The target is the transposase zinc-ribbon domain-containing protein from Reyranella soli.

Target sequence: MEQELNRRTREALAMFADEVSAHRYLERVLWPDGVRCPRCRSGSRVRKLNGASTRAGTYKCYGCRKMFSLLHGTVMSSSHVPAHKWLQAIYLTDGGTRPMRPYHLHRILDVSFKTASSMMRRICEE

Starting binder sequence: NEIEKIEKRYQKILQKAQRRYTKYFLKIRKVKENGTKEEVREVKRKYRKAKRRVRRIWREYRRELRRAERAAQ

A model of the two together, with the target as the first chain:
Amino acid sequence: MEQELNRRTREALAMFADEVSAHRYLERVLWPDGVRCPRCRSGSRVRKLNGASTRAGTYKCYGCRKMFSLLHGTVMSSSHVPAHKWLQAIYLTDGGTRPMRPYHLHRILDVSFKTASSMMRRICEE
Amino acid sequence: NEIEKIEKRYQKILQKAQRRYTKYFLKIRKVKENGTKEEVREVKRKYRKAKRRVRRIWREYRRELRRAERAAQ
């Protein structure tokens, strides 16, 4: 039991170690066929922005001349919790045969108990 | 060994199932803002189906690992 939880925790922390890893994963999840502008749905006129002053996961549509975020419209875009911690929470909350507990999750993610409870509620209720 | 074979097989299956589960979790809010009530119900249905699939695969994986560990003793 504890060995399974430790294995899952190590996997989650390794797979989603930082914001770069998290955004790369989310590109595959949300746009498996390539990025599309949410406004005009163009795929060929969209470019990822990689500048130092640009937040990770930012894109520009040259058809609409508008910028957009990978996470726009998701729970992650309005959350103070970084995307990689959201991915860790999603992985851990529904893995295994035993429910994750908020007091374990908050310590694993290094977020408040209230934050961990809120995240789990969003994952379990949706 | 047998345990490694099981881990590699399920790792591939779980990664695919986990991506679908994560996809539908993230789409729920997008559809709530930009979709019809029917579209919201459909994406929530897909999310719950993907969640059940991940849970089922984890249970199966754990059973296979335990069986292999006992056989190795």

All structures and outcomes here are computed predictions, and none has been measured in an experiment.

The first mutant carries Q18Y, in the binder's first helix, where the glutamine rests against target Y91. The replacement is expected to enhance affinity, and this mutant becomes the running best. The tyrosine keeps that contact, reaches target I90, and hydrogen-bonds to the target backbone at Y91 and D94, while its own backbone bonds to target Y25. A ring tipped with a hydroxyl probably suits this mix of nonpolar side chains and exposed backbone.

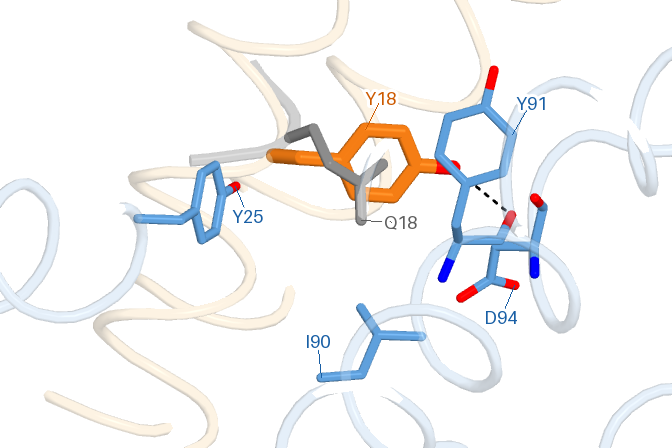
Q18Y beside target Y25, I90, Y91 and D94, with the old side chain in gray, the new one in orange and target residues in blue. Only one of the repeated predictions is pictured each time, with dashes for its possible hydrogen bonds; the discussion ignores those that don't recur across predictions.

In the binder's second helix, W58 lies against target R8, Y91 and G95. Changing it with W58Y is expected to reduce affinity, so the tryptophan stays. The tyrosine hydrogen-bonds to target E4 and touches R8, G95 and G96, but leaves Y91. The broader tryptophan ring may span this patch better.

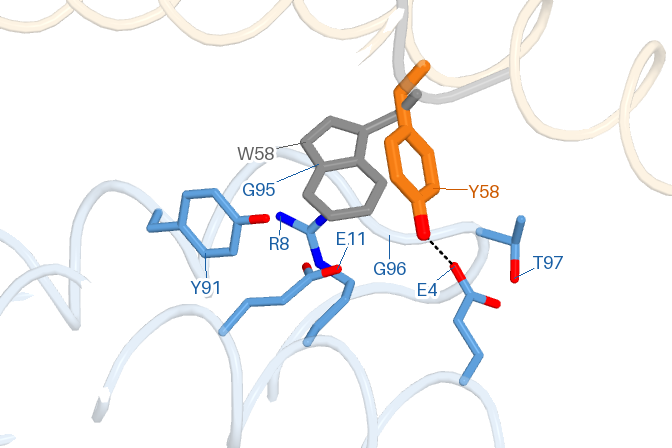
W58Y with target residues including E4, R8, Y91, G95 and G96.

I3Y alters a residue near the start of the binder that has no consistent contact with the target. Predicted affinity is essentially unchanged, and the replacement is not kept. The tyrosine finds no lasting partner either, presumably because it sits too far from the interface.

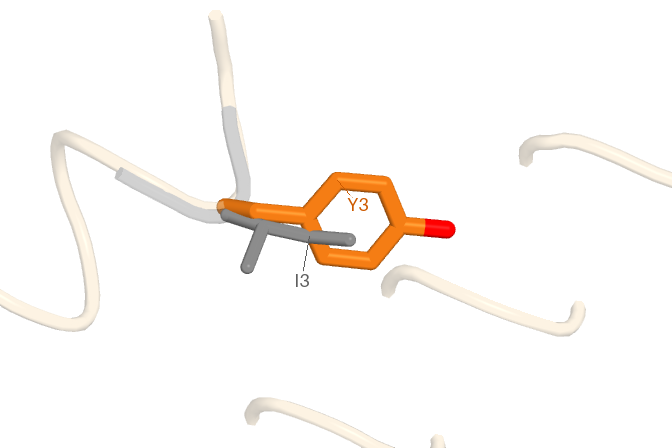
I3Y, with the old binder overlaid on the new pose and no target residue near enough to draw.

The next replacement is T22I, in the first helix, where the threonine touches target V29. An enhancement of affinity is expected, and T22I joins Q18Y in the running best. The isoleucine nestles against target Y25, L87 and I90. It branches close to the backbone as threonine does, but trades the hydroxyl for hydrocarbon, which likely suits these largely nonpolar neighbours.

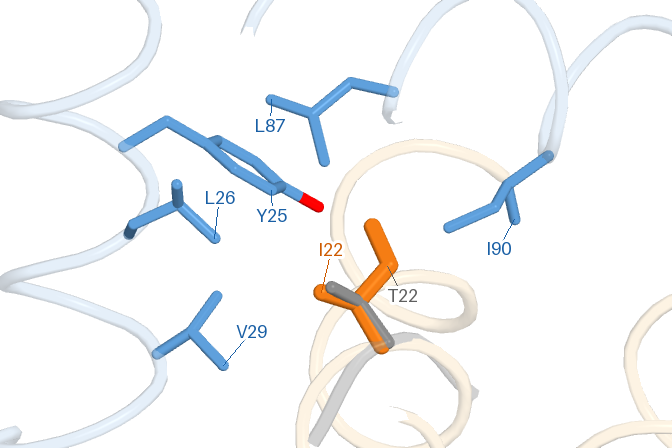
T22I among target Y25, L26, V29, L87 and I90.

Further along that helix, K30Y replaces a lysine lying along G73 and T74 of a target loop. This mutant is expected to reduce affinity greatly and is set aside. The tyrosine only grazes target G73, suggesting that a rigid ring cannot follow the loop as the flexible lysine does.

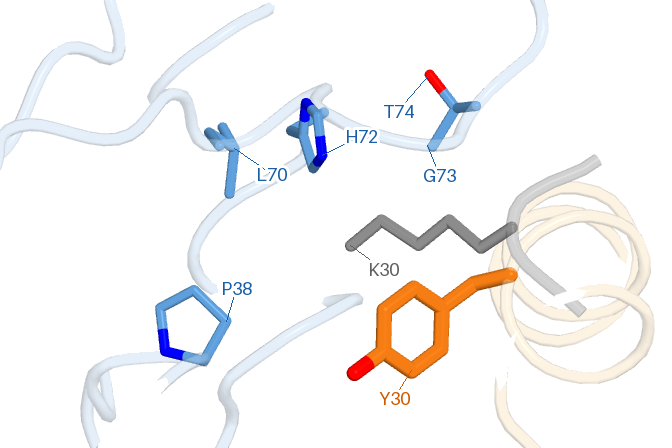
K30Y near target H72, G73 and T74.

Binder Y47, in the second helix, hydrogen-bonds to the backbone of target I123 and leans on E126. With Y47D, affinity is expected to fall, so the tyrosine remains. The aspartate loses the hydrogen bond and scarcely reaches target E126. It is probably too short, and it also brings a negative charge toward a glutamate.

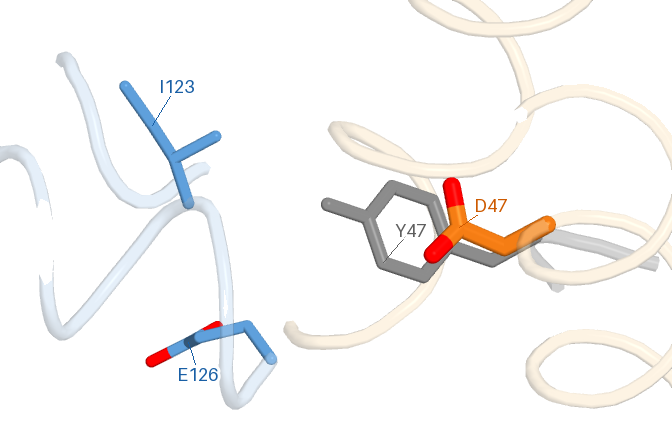
Y47D with target I123 and E126.

N34Y changes a first-helix asparagine that makes no regular target contact. A large reduction in affinity is expected, and the running best stands. The tyrosine does gain a hydrogen bond to target H72, but binder Q15 parts from target Y25 and binder F25 from target W86. A new contact at the edge may come at the price of a poorer fit in the centre.

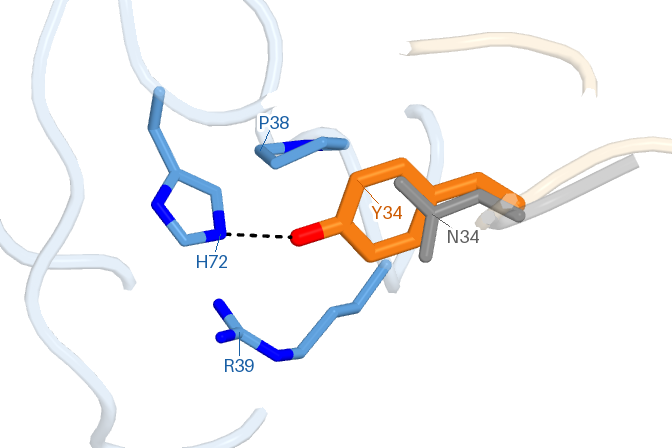
N34Y near target P38, R39 and H72, with the old binder overlaid on the new pose.

Y18E revisits the binder tyrosine that contacts target I90 and Y91 and bonds to the backbone of Y91. It is expected to reduce affinity sharply, so Y18 is retained. The glutamate touches target M15 and Y91, without the I90 contact or the backbone bond, and the binder shifts its pose. Tyrosine fares better here than both glutamine and glutamate, which points to the value of its ring and reach.

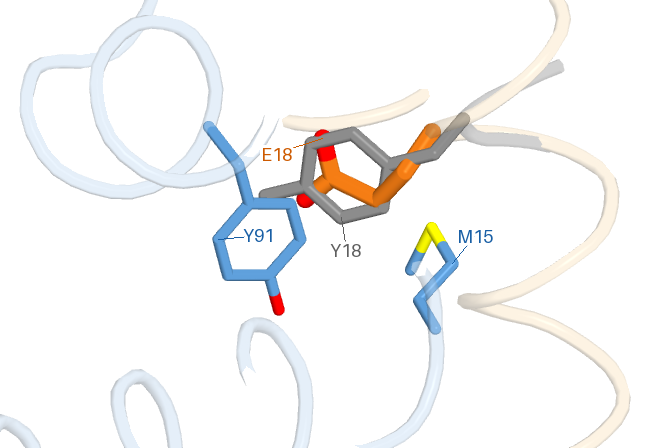
Y18E with target M15 and Y91, the old binder superimposed on the new pose.

Q11N shortens a first-helix side chain that rests on target E11. The expected result is a steep reduction in affinity, and the mutant is dropped. Asparagine merely brushes target E11 and Y91. The amide may need the extra length of glutamine, which also favors helices more, though the contacts hardly explain so large an effect.

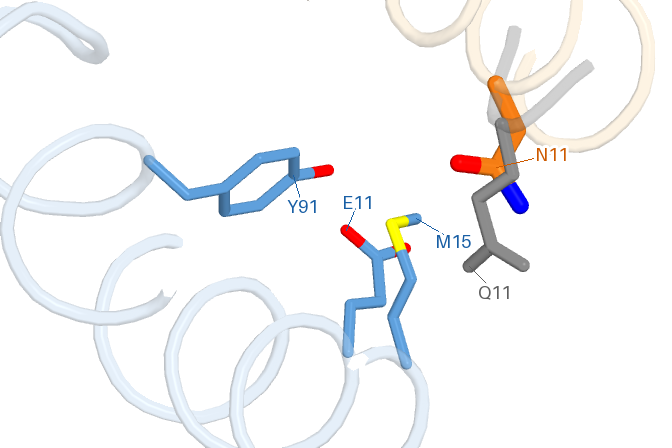
Q11N beside target E11, M15 and Y91.

I28A trims a first-helix isoleucine that sits against target E126. Affinity is expected to drop considerably, so the isoleucine is kept. Alanine makes only faint contact with that glutamate, and the salt bridge from binder K32 to target E126 disappears. The bulk of isoleucine may help hold the glutamate in place for this pairing.

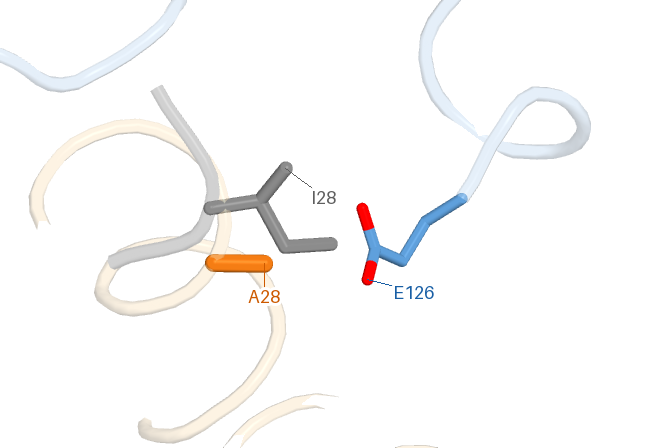
I28A next to target E126.

I28M puts methionine in place of the same isoleucine beside target E126. This replacement is expected to reduce affinity, though less than alanine, and is not adopted. Methionine preserves the contact with the glutamate. Together, the two mutants suggest that bulk helps here and that the stiffer, branched shape of isoleucine serves best.

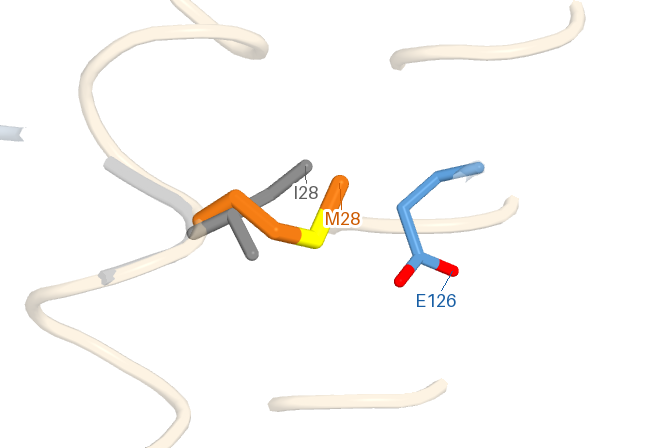
I28M next to target E126.

K23E reverses the charge of a first-helix lysine that only skims target V29. It is expected to reduce affinity substantially, leaving the running best as it was. The glutamate sits more closely against target V29, but binder Q15 loses target Y25, and binder K51 loses its bond to the backbone of target I123. The cost may be indirect, since the local contact does not account for it.

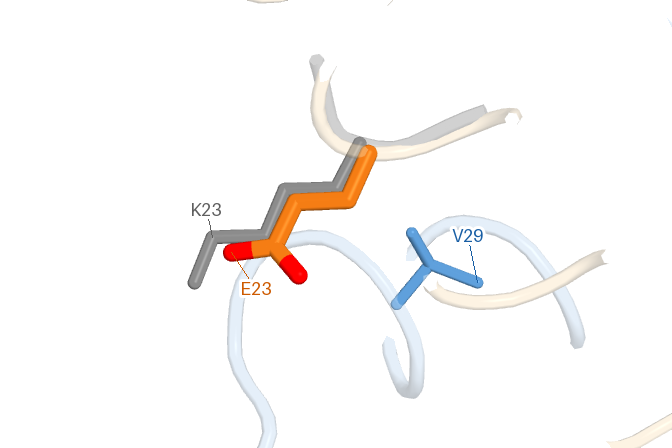
K23E with target V29.

W58F returns to the binder tryptophan that spans target R8, Y91 and G95. Lower affinity is expected, and W58 again stays. Phenylalanine contacts target Y91, D94 and G95 but gives up R8. Tyrosine keeps R8 and loses Y91, so each smaller ring seems to cover only part of what tryptophan covers.

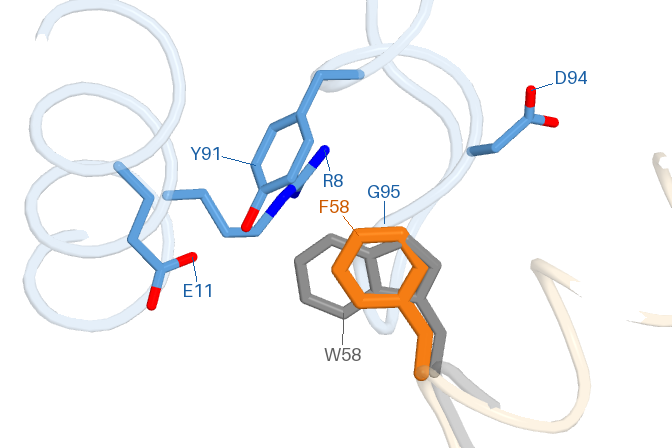
W58F among target R8, E11, Y91, D94 and G95.

Near the end of the second helix, E69Q neutralizes a glutamate that forms a salt bridge with target R7. The change is expected to reduce affinity and is not carried forward. Glutamine is left in only marginal contact with the arginine. Because the two side chains are similar in size, the missing charge is the likely cause.

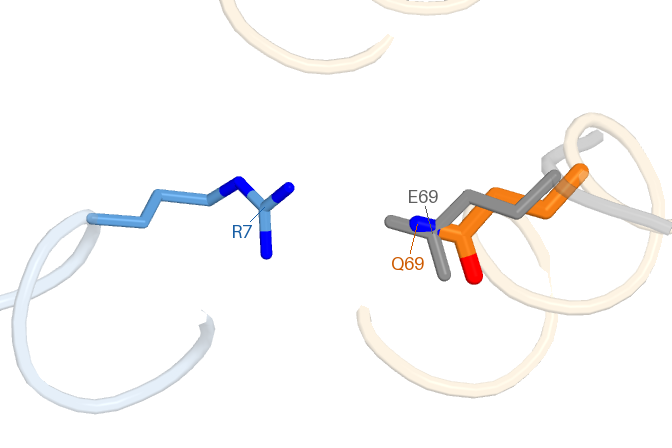
E69Q with target R7.

Binder R19, in the first helix, lies against target Y25 and V29, close to the positive charge of target R28. The mutant R19W is expected to reduce affinity greatly, so the arginine remains. Tryptophan touches target Y25 and bonds to it through its backbone, but loses V29. Binder Q15 also loses target Y25, and binder Y18 loses target I90. The wide ring probably disturbs its neighbours enough to outweigh any relief from charge repulsion.

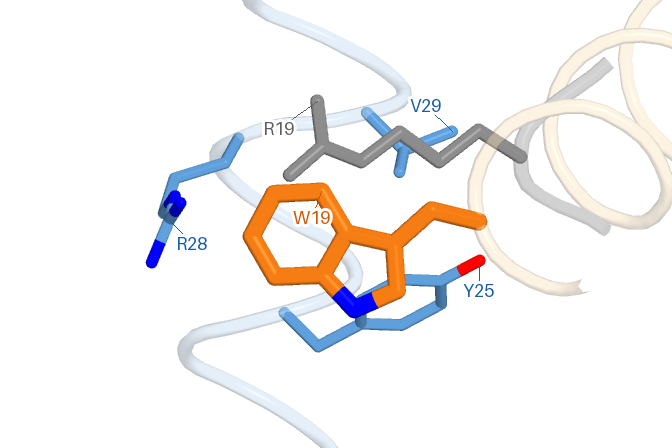
R19W beside target Y25, R28 and V29.

L26Y enlarges a first-helix leucine tucked against target L30, T74 and M76. A large loss of affinity is expected, and the leucine is retained. Tyrosine still meets target L30 and T74 but not M76, and binder K30 slips off target T74. This mostly nonpolar site seems poorly shaped for a long, flat side chain with a polar tip.

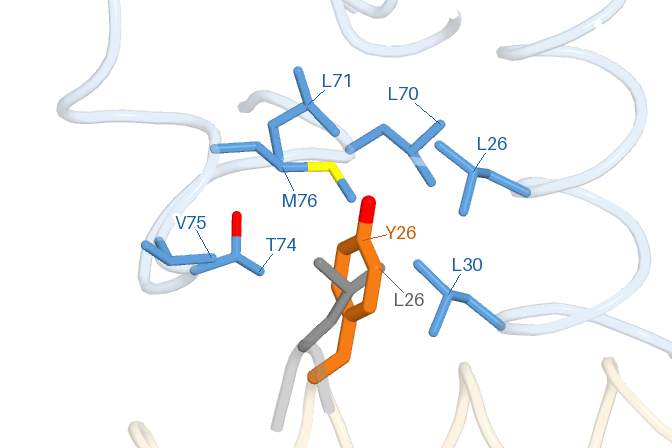
Binder L26Y among target residues including L30, T74, V75 and M76.

I22L swaps the binder isoleucine that contacts target Y25, L87 and I90 for its isomer. This is expected to reduce affinity severely, and I22 stays. Leucine keeps target Y25 and I90 but exchanges L87 for F16, the pose moves, and binder Y18 comes away from target I90. Since isoleucine fares better than both threonine and leucine, the site appears to need nonpolar character together with branching close to the backbone.

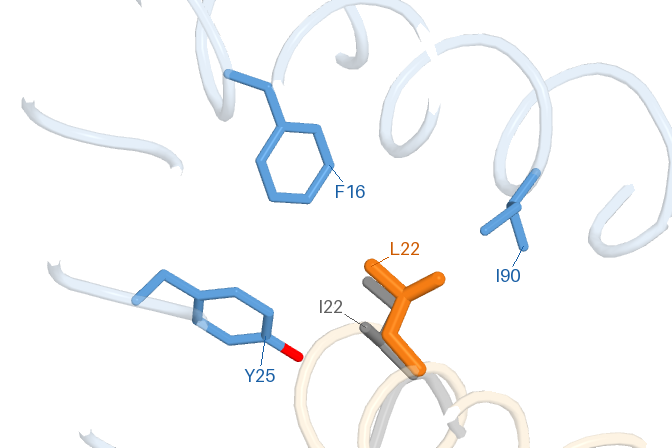
I22L with target F16, Y25 and I90, the old binder overlaid on the new pose.

The best design overall combines Q18Y and T22I, a pair expected to enhance affinity greatly over the starting binder, and its interface is predicted with confidence.

Final binder sequence: NEIEKIEKRYQKILQKAYRRYIKYFLKIRKVKENGTKEEVREVKRKYRKAKRRVRRIWREYRRELRRAERAAQ

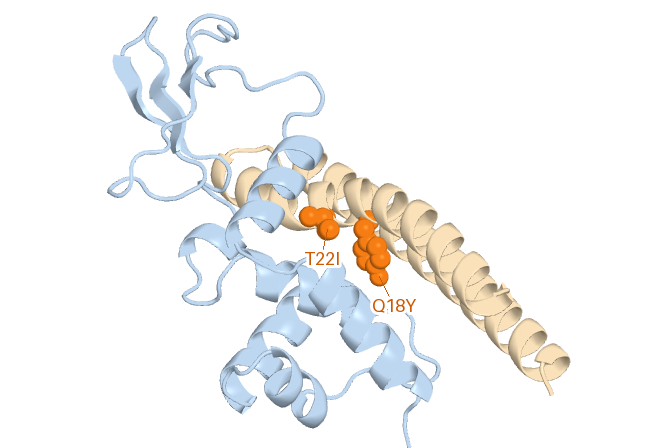
The final complex, with the target in pale blue, the binder in pale orange and the side chains changed by Q18Y and T22I as orange spheres.

The predictions favor a binder whose first helix fits closely onto the target's nonpolar surface. That means tyrosine at position 18 for target I90, Y91 and the adjoining backbone, isoleucine at 22 for target Y25, L87 and I90, and leucine at 26 for target L30, T74 and M76. Binder F25, which is not varied, also sits in this core, against target V75, W86, I90 and I123. On the second helix, the preferred residues are tryptophan at 58, spanning target R8 and Y91, and tyrosine at 47, reaching the backbone of target I123.

Around the core, the predictions favor branched bulk at binder position 28 beside target E126, a negative charge at 69 opposite target R7, and the long polar side chains of binder Q11, R19, K23 and K30. They argue against shortening side chains that already reach the target, placing acids at binder positions 18, 23 or 47, moving the branch at 22, and introducing large aromatic rings at 19, 26, 30 or 34, even where the ring gains a contact of its own.